# Redesigning a nanobody against HssR

The target is the heme response regulator HssR from Bacillota, possibly a single domain of it.

Target sequence: MVKPFKLGELGARVEAHLRRENRGDSGSTAKFFDSLAINYDKRQVSYQDKEIPLTKKEFDIVELLTRNPGQVFDKERIYEVIWGYDGEGNSSIIVEHIRRIRKKFMEYTEKNYIETVWGIGYKWEN

Starting nanobody, numbered sequentially rather than by an antibody scheme: QVQLQESGGGLVQAGGSLRLSCAASGSNGIINIMGWYRQAPGKQREFVAISFLTRINYAGSVKGRFTISRDNAKNTVYLQMNSLEPEDTAVYYCNVNWGGSKYWGQGTQVTVSA

Backbone model:
């Protein structure tokens, strides 16, 4: 084999074709946003094939946003979906979690994937 | 435009069971986030249960007694309510997220007698 890197690149393109429908997506195993890859089965986020280490709750938030791109979620809804009301704390912890996710992403890219919609909540930039 | 239709409410004795249904129409795809809320007389509306794909969360007061489930082919969410208590008496509302908005049903009354 004279072109070993083609195999990895081809696999990524096949995955993109398999997940071409995004809105209302409940069955995808992965999504790609330029160089960012979200693997739902492995619960991993990577940028240019390097894993961005997220906590369980940080990944849960990224999953919520990336499976519903462009939808705005307020802090209360994010808290309900990820923690429920039998967990510790309240929706105020969402601000800190988003800050941590953004900080971790900035170690790998300058692109801002999570937008604050002031007065409303957060959404994933398509 | 999503429209929600709840059903399954009624009068039941304490210790009994009811199953609520909420059918969503008017979406052009599967609704990923569906939930239940309730409002007792003189109280604020409170969270009961929510489903996002396989992730399910409950309010502490109903955990172990209530079970949320869904049928994606029908865009329908269910709430199985077991071991009902008089404090569960409320109007129960279905809620979904679709297209950047939250949608609410008209509600169904659940009354639990002692």
């Amino acid at each position: 084999m004279v072109k070993p890197f083609k195999l990895g690149e081809l696999g990524a393109r096949v995955e993109a074709h398999l997940r071409r429908e995004n809105r209302g997506d409940s069955g995808s195993t992965a999504k790609f946003f330029d160089s960012l890859a979200i693997n739902y089965d492995k619960r991993q986020v990577s940028y240019q094939d390097k894993e961005i280490p997220l906590t369980k709750k940080e990944f849960d938030i990224v999953e919520l946003l990336t499976r519903n791109p462009g939808q705005v979620f307020d802090k209360e809804r994010i808290y309900e979906v990820i923690w429920g009301y039998d967990g510790e704390g309240n929706s105020s912890i969402i601000v800190e979690h988003i800050r941590r996710i953004r900080k971790k992403f900035m170690e790998y890219t300058e692109k801002n994937y999570i937008e604050t919609v002031w007065g409303i909540g957060y959404k994933w930039e398509n | 435009q999503v429209q929600l239709q709840e059903s399954g409410g009624g009068l039941v004795q304490a210790g009994g069971s009811l199953r609520l249904s909420c059918a969503a129409s008017g979406s052009n795809g599967i609704i990923n986030i569906m939930g239940w809320y309730r409002q007792a007389p003189g109280k604020q509306r409170e969270f009961v249960a929510i489903s996002f794909l396989t992730r399910i969360n409950y309010a502490g007061s109903v955990k172990g007694r209530f079970t949320i489930s869904r049928d994606n082919a029908k865009n329908t969410v269910y709430l199985q309510m077991n071991s009902l208590e008089p404090e569960d008496t409320a109007v129960y509302y279905c809620n979904v997220n679709w297209g950047g908005s939250k949608y609410w049903g008209q509600g169904t009354q659940v009354t639990v007698s002692a």

Every structure and effect described here is a computer prediction, not a measurement.

## Round 1: N32H and Y58V

The binder's N32, in CDR1, hydrogen-bonds to target N68, while its Y58, in CDR2, grazes target Y85. Does N32H with Y58V strengthen, weaken or preserve binding?

Prediction: It weakens binding greatly.

The variant has no reliable placement on the target, so the contacts cannot show which replacement is responsible. The starting design remains the running best.

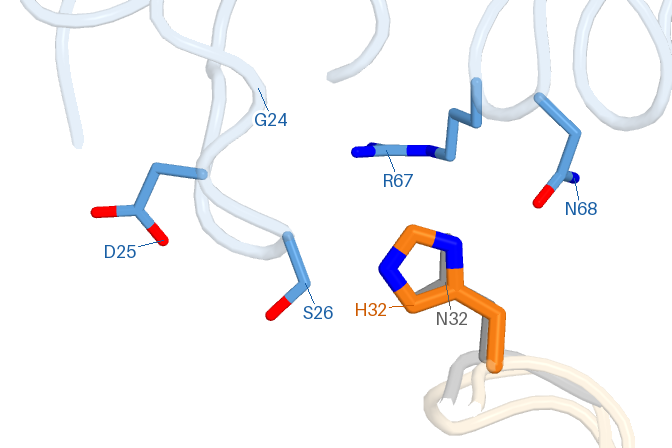
N32H near target D25, R67 and N68, with the old side chain gray, the new one orange and target residues blue. Here and below, any dashes link polar atoms that lie close in one sampled model; the discussion ignores those that don't recur across predictions.

## Round 2: R55E and Y58L

Binder R55, in CDR2, forms a salt bridge with target D60 and lies against V81 and I82. Binder Y58 skims target Y85. Does R55E with Y58L improve complementarity?

Prediction: No, binding worsens sharply.

No dependable complex emerges. Placing a negative charge beside target D60 is a plausible cause, though Y58L may contribute.

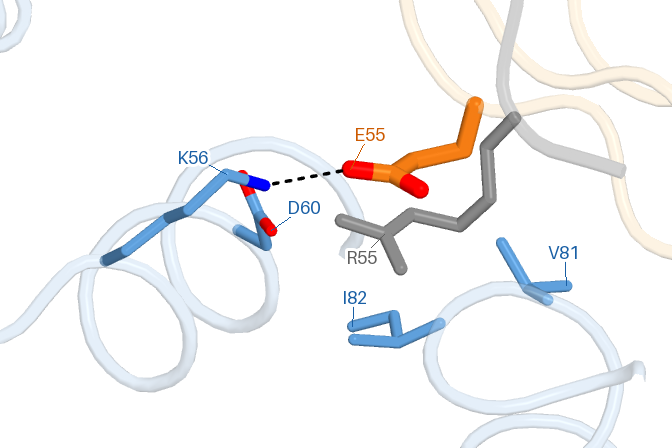
R55E beside target K56, D60, V81 and I82.

## Round 3: R55V and N97V

Binder R55 pairs with target D60, and binder N97, in CDR3, touches target F73 and hydrogen-bonds to R77. Does replacing both with valine improve recognition?

Prediction: No, recognition is far worse.

The binding geometry is again uncertain. Valine can supply neither polar interaction, and either loss could matter.

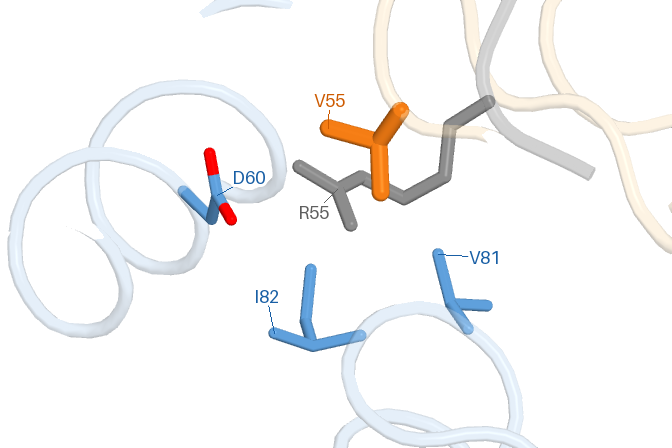
R55V beside target D60, V81 and I82.

## Round 4: A59M

Binder A59, in CDR2, only brushes target Y85. Does A59M reduce affinity?

Prediction: No, affinity seems steady.

Methionine makes the same glancing contact, suggesting that a longer side chain finds little to grip here. The running best keeps alanine.

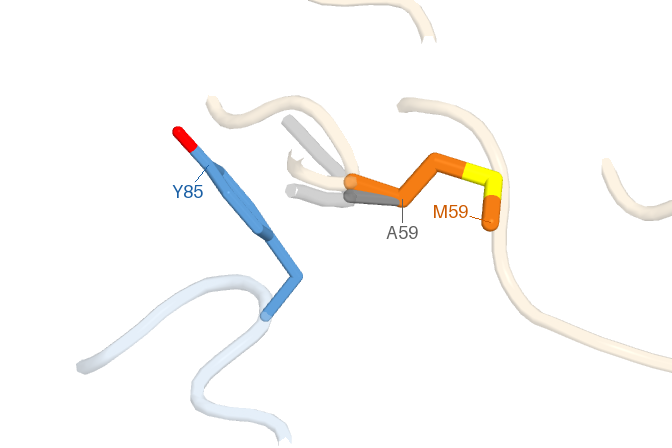
A59M next to target Y85.

## Round 5: N32K and Y58F

Binder N32 hydrogen-bonds to target N68, and binder Y58 lightly touches target Y85. Is N32K with Y58F an upgrade over the running best?

Prediction: No, it's a sideways move.

K32 bonds to the backbone of target R67 instead, but sits near the target's positive K31. F58 skims target G84, Y85 and D86. One hydrogen bond may simply stand in for another, and neither replacement is kept.

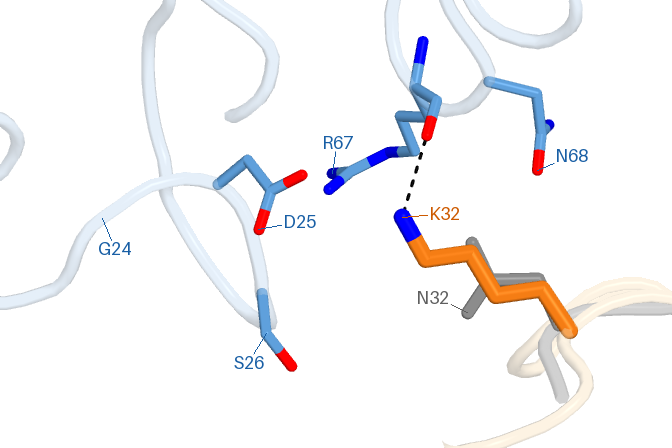
N32K near target D25, S26, R67 and N68.

## Round 6: F52Y and L53F

In CDR2, binder F52 nestles among target E63, L64, R67 and V81, while binder L53 meets target S26 and R67. With F52Y and L53F, does binding drop?

Prediction: Yes, it drops.

Y52 retains only target L64 and V81, F53 retains only R67, and binder N32 loses its bond to target N68. The larger side chains may fit this patch less well.

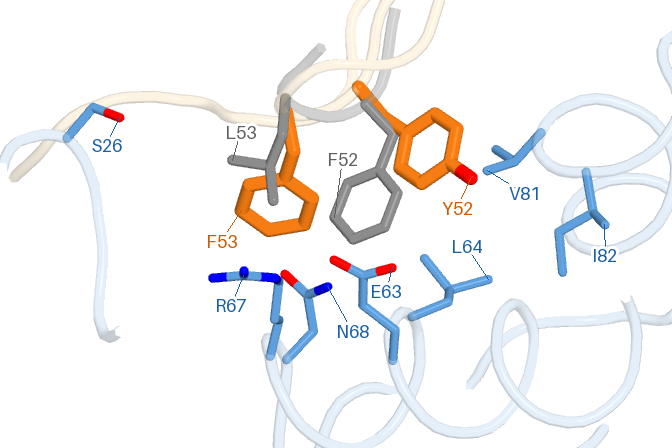
F52Y and L53F among target S26, E63, L64, R67 and V81.

## Round 7: G100K

Binder G100, in CDR3, scarcely reaches target Q71 and V72. Does G100K strengthen, weaken or preserve binding?

Prediction: It strengthens binding, by this estimate.

K100 rests against target V72. No salt bridge appears, so the benefit may come from lysine's long hydrocarbon stem. G100K joins the running best.

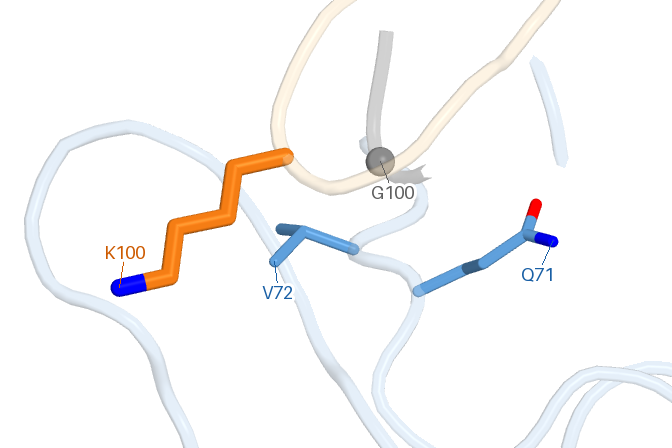
G100K beside target Q71 and V72.

## Round 8: N97P

Binder N97 now touches target F73 and R77, hydrogen-bonding to the latter. Does N97P improve complementarity?

Prediction: No, binding worsens.

P97 stays against target F73 and gains a backbone hydrogen bond to Q71. However, the R77 bond disappears, and binder I33 and I50 also lose touch with that arginine. Leaving target R77 less engaged probably outweighs the gain.

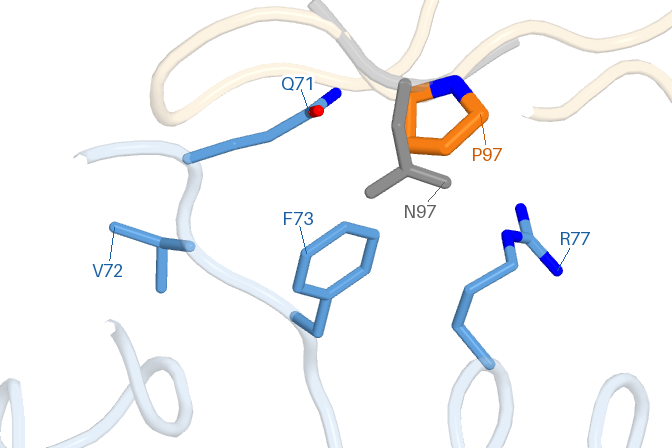
N97P near target Q71, F73 and R77.

## Round 9: I33L and N97P

Binder I33, in CDR1, contacts target L64, F73 and R77, and binder N97 shares the last two. Does I33L with N97P improve recognition?

Prediction: No, recognition worsens.

L33 trades target L64 for V81, and P97 touches only target F73. Binder I50 and K102 no longer lie against target R77, again suggesting that this arginine is underserved.

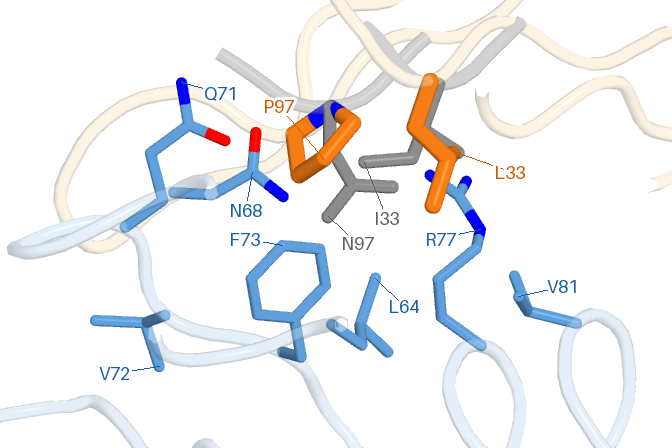
I33L and N97P among target L64, F73, R77 and V81.

## Round 10: G99D and K102E

In CDR3, binder G99 shares a backbone hydrogen bond with target V72. Binder K102 forms a salt bridge with target D74 but lies against the target's positive R77. Does G99D with K102E reduce affinity?

Prediction: No, affinity seems to increase.

The nanobody shifts, and E102 forms a salt bridge with target R77. D99 only grazes target Q71, while binder N97 and K100 gain contacts with target Q71 and G70, respectively. Turning repulsion into attraction is a likely explanation, although neither replacement is tested alone. Both carry forward.

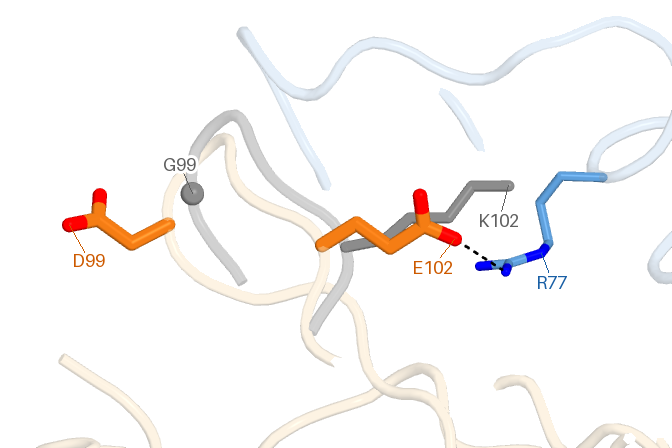
G99D and K102E with target R77, the old binder overlaid on the new pose.

## Round 11: I50K

Binder I50, in CDR2, sits against target V81. Is I50K an upgrade over the running best?

Prediction: No, it's a steep downgrade.

The variant finds no convincing bound position. Lysine probably pays heavily for bringing a charge into a hydrophobic contact.

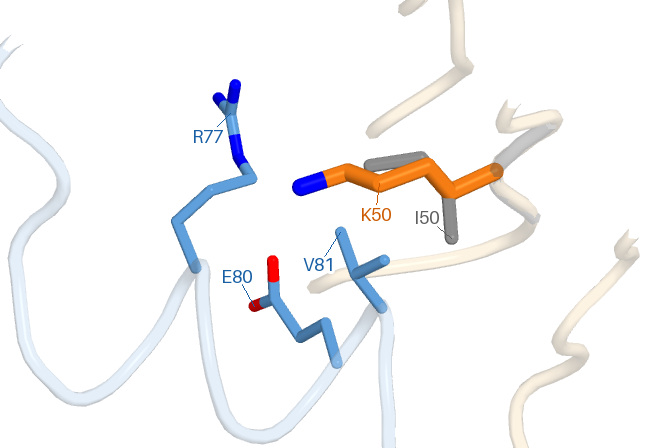
I50K overlaid on the earlier design's pose, near target R77, E80 and V81.

## Round 12: N32Y

Binder N32 still hydrogen-bonds to target N68. With N32Y, does binding drop?

Prediction: Yes, it drops.

Y32 leans on target R67 without a hydrogen bond, and binder L53 loses contact with target S26. The tolerated lysine in round 5 made a substitute bond, so this position may prefer a hydrogen bond to the bulk of a ring.

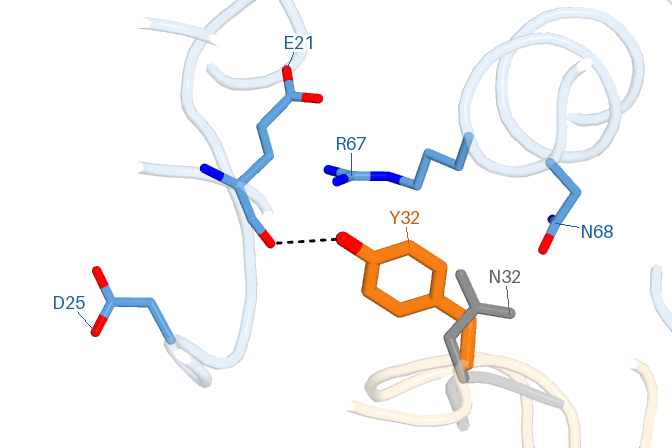
N32Y near target E21, D25, R67 and N68.

## Round 13: N97P and S101Q

Binder N97 now touches target Q71 and hydrogen-bonds to R77. Binder S101, also in CDR3, bonds to target Q71 through its backbone. Does N97P with S101Q strengthen, weaken or preserve binding?

Prediction: It strengthens binding.

P97 fits against target Q71 and F73, and Q101 keeps the backbone bond. Binder W98 adds its own backbone bond to Q71, and binder N32 settles against target D25 and S26.

Proline may be affordable now because binder E102 engages target R77, a pairing absent in rounds 8 and 9. The shifted pose or S101Q could also be responsible. Both replacements enter the running best.

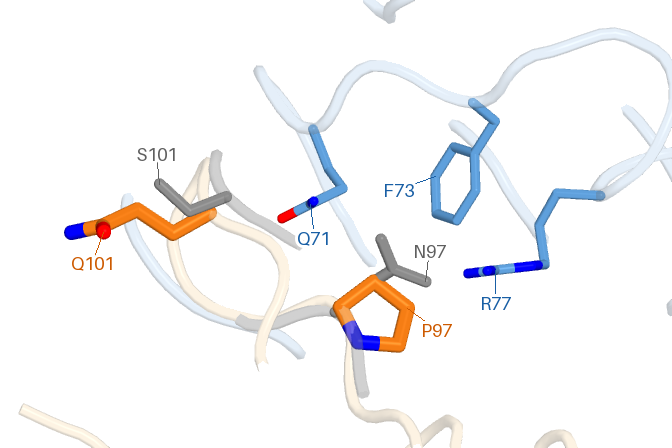
N97P and S101Q near target Q71, F73 and R77.

## Round 14: I30L and F52D

Binder I30, in CDR1, brushes target G24 and S26, while binder F52 presses against target E63, L64, R67 and V81. Does I30L with F52D improve complementarity?

Prediction: No, binding worsens greatly.

L30 makes no lasting contact, D52 hardly reaches target L64 and V81, and binder N32 lets go of target D25 and S26. Exchanging a ring for a small acid on a hydrophobic patch is the likelier cause, though I30L cannot be excluded.

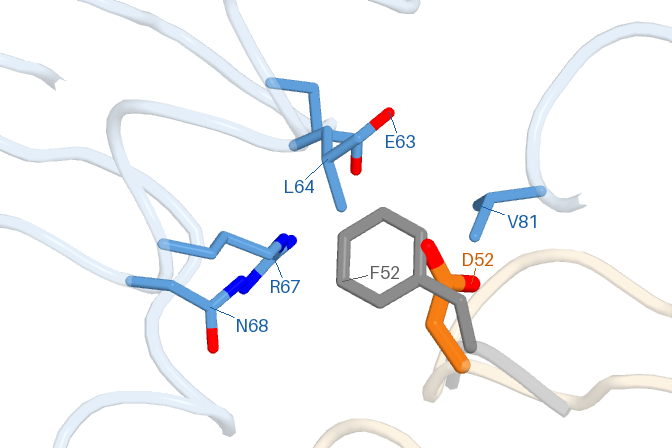
F52D among target E63, L64, R67 and V81.

## Round 15: W98V

Binder W98, in CDR3, lies against target R23 and G24, and its backbone bonds to target Q71. Does W98V improve recognition?

Prediction: No, recognition is essentially unaffected.

V98 keeps the backbone bond but loses the ring's contacts, which appear dispensable. Binder N32 exchanges target D25 and S26 for a bond to R67's backbone, perhaps compensating. The running best keeps tryptophan.

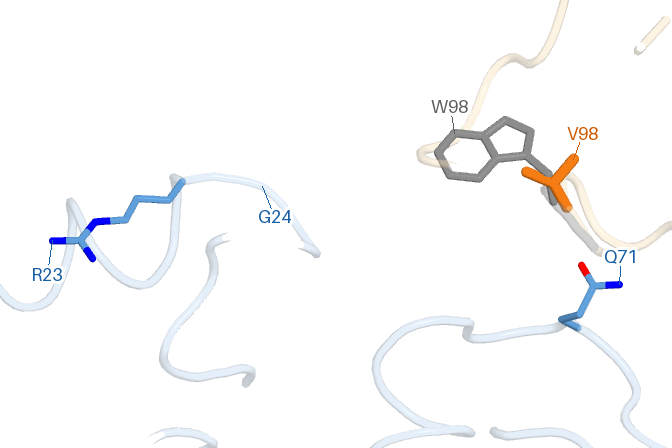
W98V near target R23, G24 and Q71.

## Round 16: F52N and N57V

Binder F52 covers the patch around target L64 and V81. Binder N57, also in CDR2, hydrogen-bonds to the backbone of target E80 and V81 and touches G84. Does F52N with N57V reduce affinity?

Prediction: Yes, affinity seems to fall sharply.

No trustworthy arrangement emerges. The variant removes both an aromatic ring and a hydrogen-bonding amide, and either loss might explain the result.

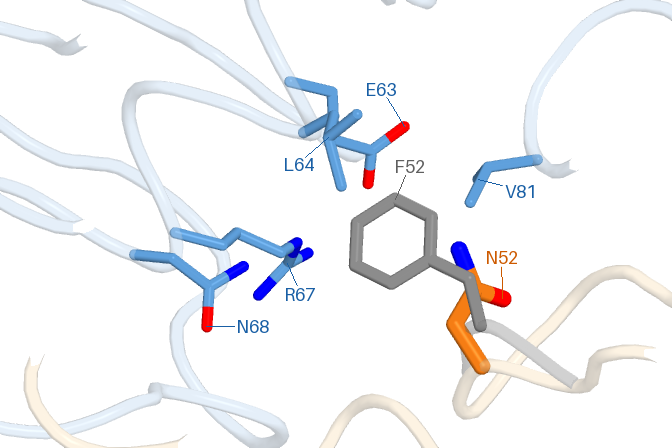
F52N overlaid on the earlier design's pose, among target E63, L64, R67 and V81.

## What HssR wants from a binder

The overall best comes from round 13. It carries N97P, G99D, G100K, S101Q and K102E, and is predicted to bind far better than the start, with a confidently modelled interface.

Final sequence: QVQLQESGGGLVQAGGSLRLSCAASGSNGIINIMGWYRQAPGKQREFVAISFLTRINYAGSVKGRFTISRDNAKNTVYLQMNSLEPEDTAVYYCNVPWDKQEYWGQGTQVTVSA

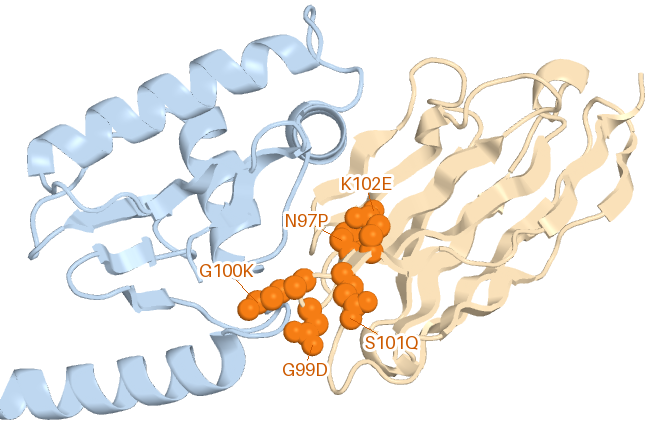
The final complex, with the target pale blue, the binder pale orange and side chains that differ from the start as orange spheres.

The predictions favor hydrophobic cover for the target's helical L64 and V81, supplied by binder I33, I50 and F52. Polar contacts surround it: binder R55 pairs with target D60, binder N57 bonds to the target backbone, and binder N32 bonds to target N68. The evidence for positions 52, 55 and 57 comes only from paired replacements.

They also favor polar or acidic partners for target R77, here binder E102 alongside the untested Y37 and N95. Along the target loop around Q71, CDR3 does well with backbone hydrogen bonds and close side-chain contact. Binder positions 59 and 98 appear more forgiving.

The predictions argue against lysine at binder position 50, small polar residues at 52, extra bulk at 52 and 53 together, tyrosine at 32, and losing arginine at 55. They also suggest keeping the hydrogen bond from binder position 97 to target R77 until that arginine has an additional partner.